The target is a DUF3786 domain-containing protein from a Bacillota bacterium. Its binding site is a mostly helical surface mixing aromatic, aliphatic and charged side chains, and the binder is a 67-residue minibinder. All structures and binding effects described here are computed, not measured.

Target sequence: MAMKEFSLDPKAGERLLAQSLGPIREELARMDPAQRARAAGGVWDGKNITLTCWDKDYTINYPELVAYCDGQEAGTFFQAILLHYLKNATGAPLTGRWVSLRELPDGLFYVQAFQSYTGGRLVRNTDEEGLKKACREVAALVGGSRGDLGDLFYSFPVLPRVLLGLVYWQGAEGFPPRISILFDAASSEYLPTDVLAIVGSFVTGQLLRAAR

Starting binder: DDDLDDLSEDDFIFYPFASFKLLRRFYERLLRAKSPEEFEEAVEEARKLFPPKFVEGVLKAVREELQ

Each mutant is compared with the parent sequence, meaning the best design so far. Residues belong to the binder unless marked as the target's.

Q: E9 pairs with target R212, Y15 rests on target L8 and Y117, and F20 lies among target D106, F109, Y110, T193 and D194. What do E9R, Y15T and F20L do together?

A: The mutant scores far below the parent, and no reliable pose emerges. The charge reversal and the loss of two rings could each contribute.

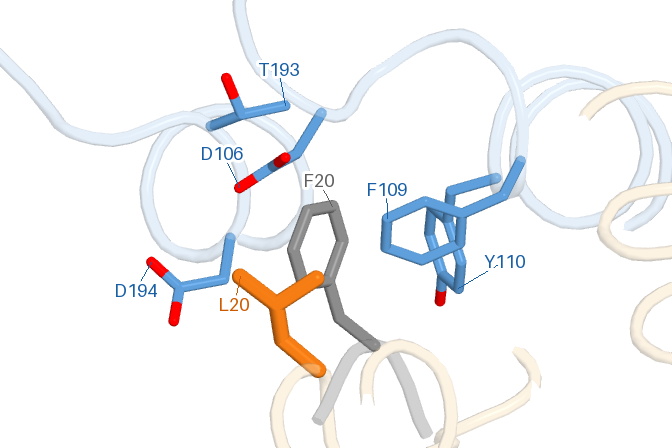
F20L laid onto the parent's pose near target F109, Y110 and D194, with the old side chain gray, the new one orange and target residues blue. Only one of the repeated predictions is pictured each time, with dashes for its possible hydrogen bonds; the text follows the consensus of the predictions, so the two can differ.

Q: F14 sits against target G13, E14, L17, T76 and F77. How does F14K fare?

A: It is predicted to bind much worse and cannot be placed with confidence. A flexible, charged lysine probably cannot replace a ring against target L17 and F77.

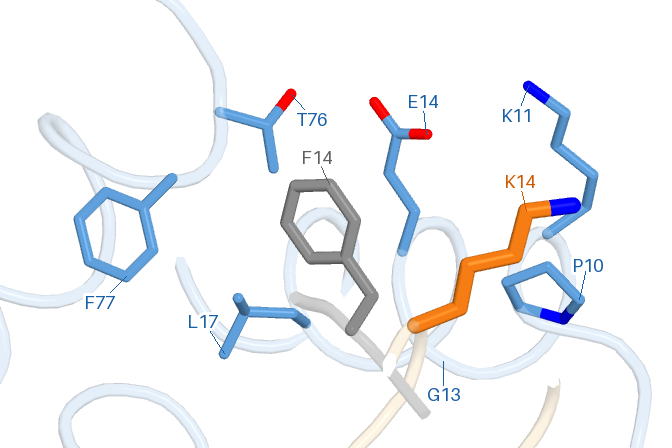
F14K laid onto the parent's pose near target E14, L17 and F77.

Q: F12 touches target Y117, R121 and T204; F17 touches target L16, L17, D194, V195 and I198; E64 pairs with target R102. What follows from F12N, F17L and E64D?

A: The modelled interaction gets much weaker. N12 only hydrogen-bonds to target R121, L17 no longer reaches target L16, D194 or V195, and D64 loses the salt bridge. All three side chains shrink, and the cost may be shared.

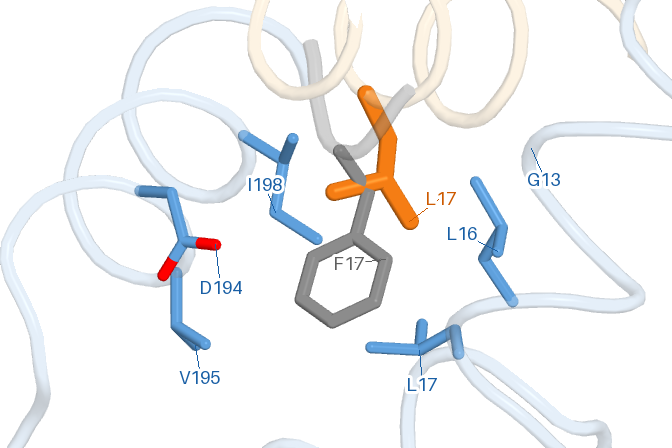
F17L with target L16, L17 and I198.

Q: What if F17, between those target leucines and target D194, undergoes F17Y alone?

A: This mutant outperforms the parent in silico and replaces it. Y17 keeps the same neighbours except target I198. The ring plausibly preserves packing while its hydroxyl suits the polar edge near target D194, although no hydrogen bond from it appears.

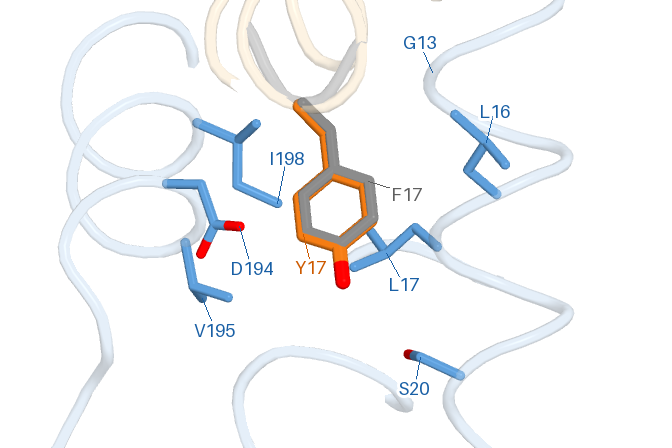
F17Y with target L16, L17, D194 and V195.

Q: D11 touches target P10 and pairs with target K11, while K48 and E56 only graze target S7 and Q112, respectively. What comes of D11P, K48I and E56Y?

A: Predicted binding is far worse. None of the new residues holds a steady contact, and the binder shifts. Losing the salt bridge or constraining the backbone with proline may contribute, but neither is tested alone.

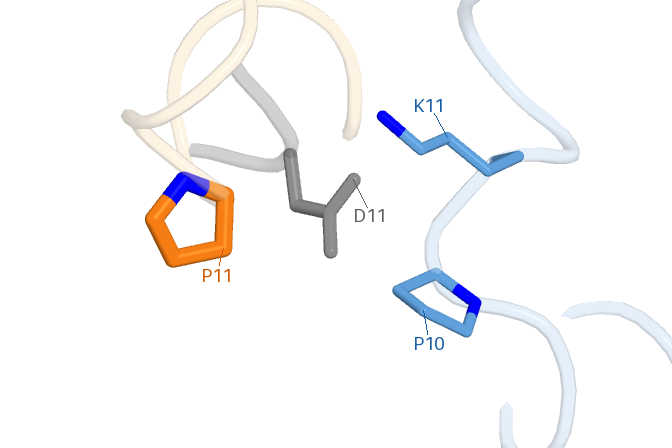
D11P with target P10 and K11.

Q: F20 still lies against target F109, Y110 and their neighbours. What does F20L do by itself?

A: It scores far below the parent. Leucine retains most of those neighbours, but the pose moves and D5 loses its salt bridge to target R121. A broad, flat ring seems necessary to seat the helix, which may also help explain the first mutant.

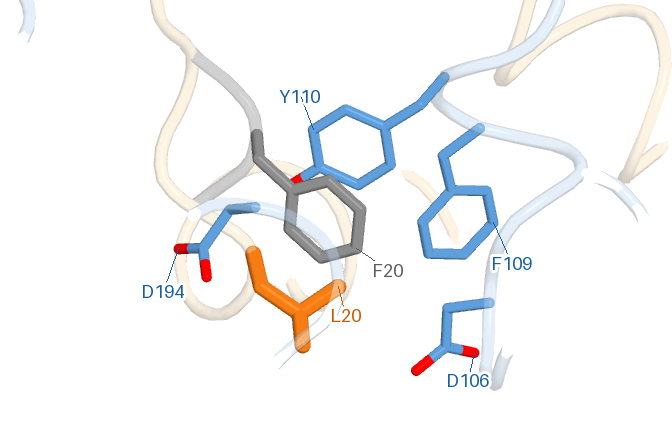
F20L, with the old binder laid onto the new pose, near target F109 and Y110.

Q: E56 skims target Q112, A61 packs against target L108 and F109, and E64 pairs with target R102. How do E56P, A61K and E64D perform?

A: They underperform badly in silico. K61 keeps alanine's neighbours, while the shorter D64 again loses target R102. Proline may also disturb the fourth helix, so no single cause stands out.

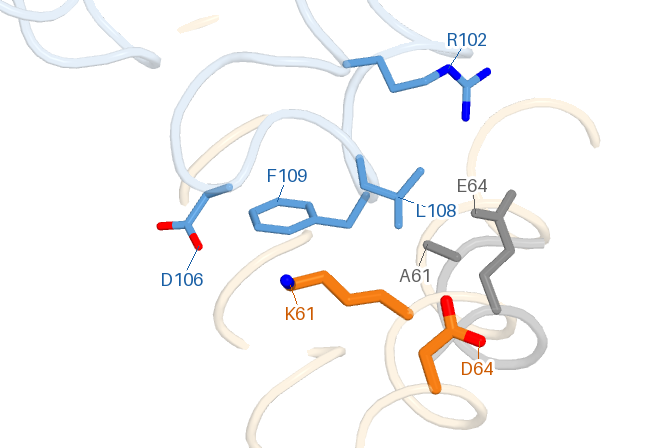
A61K and E64D with target R102, L108 and F109.

Q: F14 covers the patch around target L17 and F77. What is the effect of F14N?

A: The modelled interaction becomes far weaker. Asparagine hydrogen-bonds to the backbone of target P10, G13 and E14, but leaves target L17, T76 and F77 as the pose shifts. Together with F14K, this suggests that polar groups cannot substitute for hydrophobic packing here.

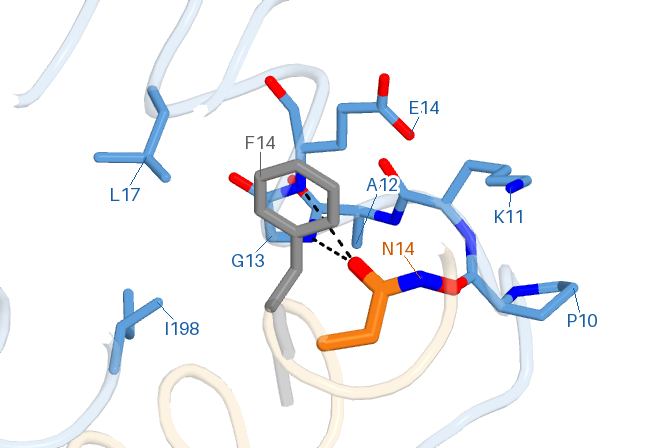
F14N with target P10, G13 and E14.

Q: L4 touches target Y117, Y17 touches target L16, L17, D194 and V195, and L23 touches target F109 and Y110. What about L4V, Y17W and L23Q?

A: The mutant is predicted to bind much worse. The binder shifts, V4 adds target R121, W17 adds target G13 and I198, and Q23 loses target Y110. Placing polar glutamine beside aromatic rings may be costly, but the three effects cannot be separated.

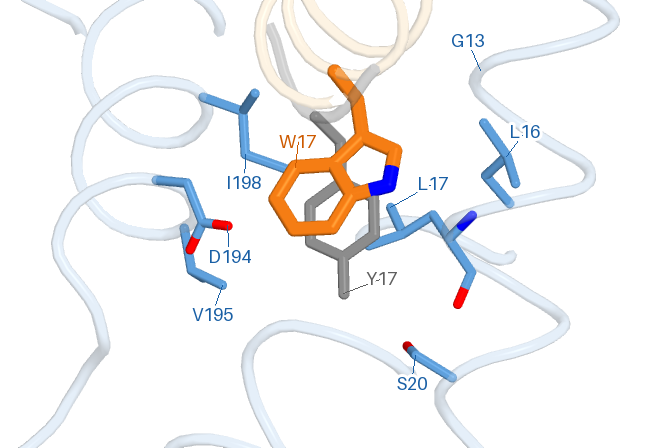
Y17W with target G13, L16, L17 and I198.

Q: Y15 leans on target L8. How does Y15H compare?

A: It scores below the parent. Histidine touches target G13 instead, and the pose moves. The smaller, more polar ring is probably a poorer partner for leucine.

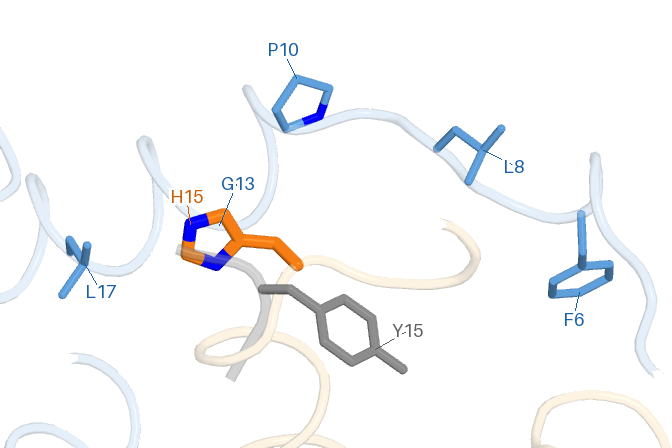
Y15H with target L8 and G13.

Q: D11 pairs with target K11, P16 lies among target Y110, Y117, A197, I198 and S201, and L49 touches target S7. What happens with D11E, P16A and L49I?

A: The modelled interaction gets stronger, and all three mutations pass into the new parent sequence. In a shifted pose, E11 touches target P10, A16 target Y117, and I49 target M3. E9 now pairs with target R121, and F20 takes over much of proline's former surface. Removing proline may let the helix settle differently, though the credit belongs to the set.

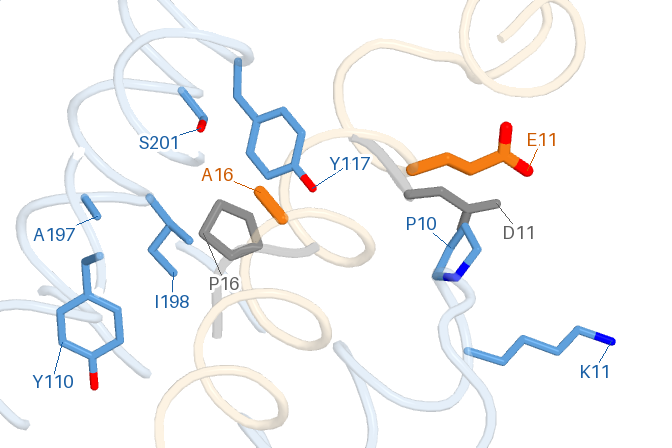
P16A and D11E with target P10, K11 and Y117.

Q: Y15 now spans target L8, D9, P10 and Y117; Y17 touches target L16, L17, D194 and I198; E45 grazes target M3. What do Y15I, Y17G and E45G bring?

A: This mutant underperforms in silico. I15 loses target Y117, G17 just brushes target I198, and G45 has no lasting contact. Lost ring packing is a likely factor, and glycines can also loosen helices.

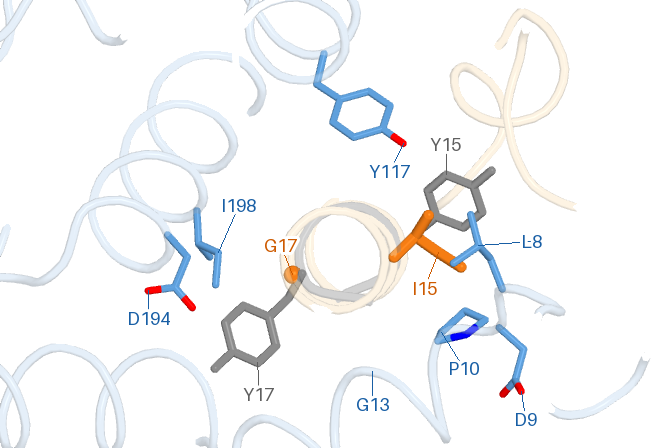
Y15I and Y17G with target L8, P10, Y117 and I198.

Q: F20 now nestles among target Y110, A113, F114, Y117, A197 and I198. L23 skims target F109, and F54 covers target Q112, A113, S116 and Y117. How do F20M, L23F and F54I fare?

A: They score far below the parent. F23 packs against target F109, but M20 loses target A113 and I198, and I54 keeps only target Q112. One added ring apparently cannot make up for the two removed.

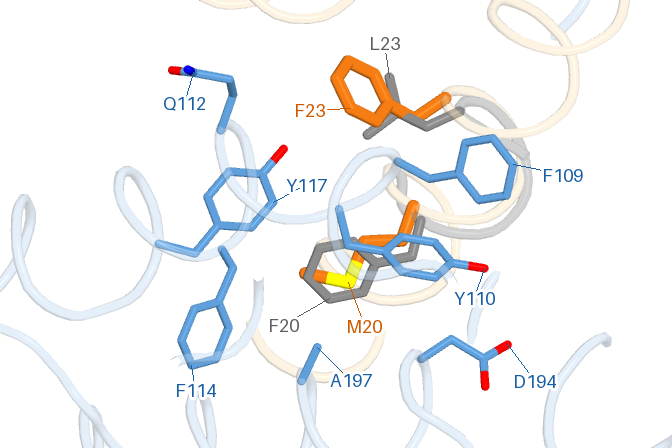
F20M and L23F with target F109, Y110, F114 and Y117.

Q: L7 touches target P10, V58 touches target F109, and F20 fills its largely hydrophobic pocket. What results from L7F, F20E and V58T?

A: Binding is predicted to be much worse. F7 keeps its contact and T58 loosens its hold. E20 abandons most of the pocket and sits near the like-charged target D194, making it the likeliest cause, though it is not isolated.

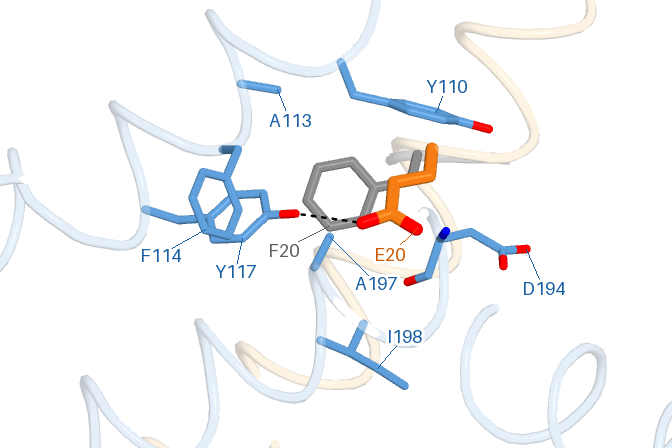
F20E with target Y110, F114 and D194.

Q: D5 grazes target R124, Y17 rests by target L16 and L17, and L22 touches target M3, F6 and L8. What do D5N, Y17W and L22Y change?

A: The mutant scores about level with the parent, which stays. N5 remains peripheral, W17 adds target G13 and V195, and Y22 keeps leucine's partners. Tryptophan seems tolerated at 17 in this setting, although opposing effects could cancel.

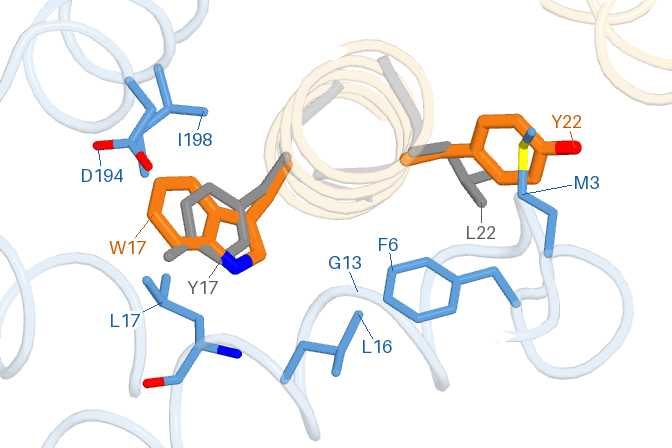
Y17W and L22Y with target M3, F6, L16 and L17.

Q: R25 pairs with target E5 and hydrogen-bonds to the backbone of target A2. Y27 touches target F109, and G57 skims target L108, F109 and Q112. What follows from R25I, Y27L and G57W?

A: The modelled interaction weakens sharply. I25 trades both polar links for contact with target M3, while L27 keeps target F109. W57 reaches target Q112 and S116 as F54 loses them, suggesting that the bulky newcomer displaces an existing anchor.

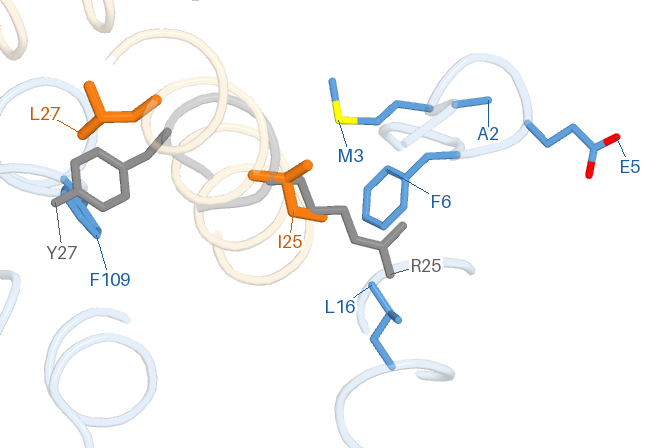
R25I and Y27L with target A2, M3, E5 and F109.

Q: E9 pairs with target R121 and touches target G205. What does E9D do?

A: Predicted binding is essentially unchanged, so the parent is kept. D9 holds both contacts and adds a salt bridge to target R209. Either acid appears to suit this basic patch.

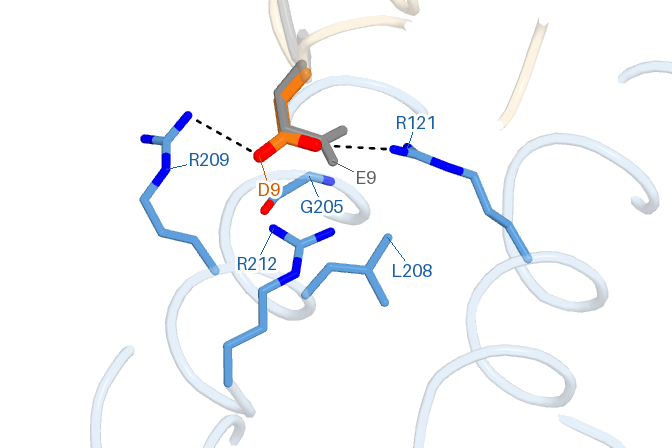
E9D with target R121, G205 and R209.

The best design carries D11E, P16A, F17Y and L49I. It is predicted to bind far better than the start, with a confidently modelled interface.

Final binder: DDDLDDLSEDEFIFYAYASFKLLRRFYERLLRAKSPEEFEEAVEEARKIFPPKFVEGVLKAVREELQ

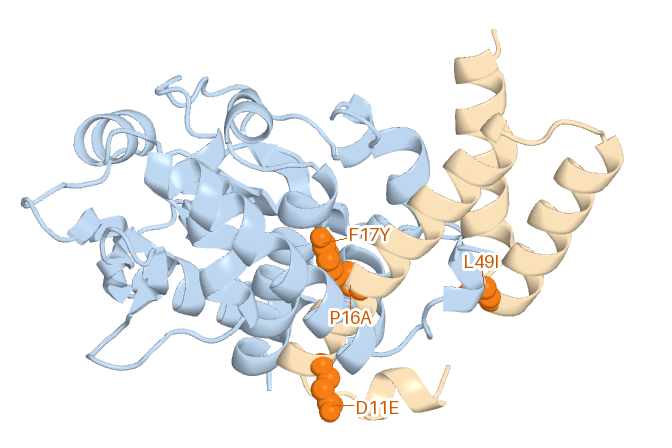
The whole final complex, with the target pale blue, the binder pale orange and side chains that differ from the start as orange spheres.

The predictions favor a binder whose second helix presents several aromatic rings. Single mutations give the clearest support: phenylalanine at 14 against target L17 and F77, tyrosine at 15 against target L8, tyrosine at 17 between target L16 and D194, and phenylalanine at 20, which ends up among target Y110, F114 and Y117.

Evidence from combined mutations also favors keeping F12 and F54 near target Y117, alanine at 16 alongside E11 and I49, an acid at 9 facing target R121, and R25 facing target E5. The predictions argue against smaller or polar replacements at 14, 15 and 20 and, less certainly, against a bulky residue at 57 or new prolines at 11 and 56.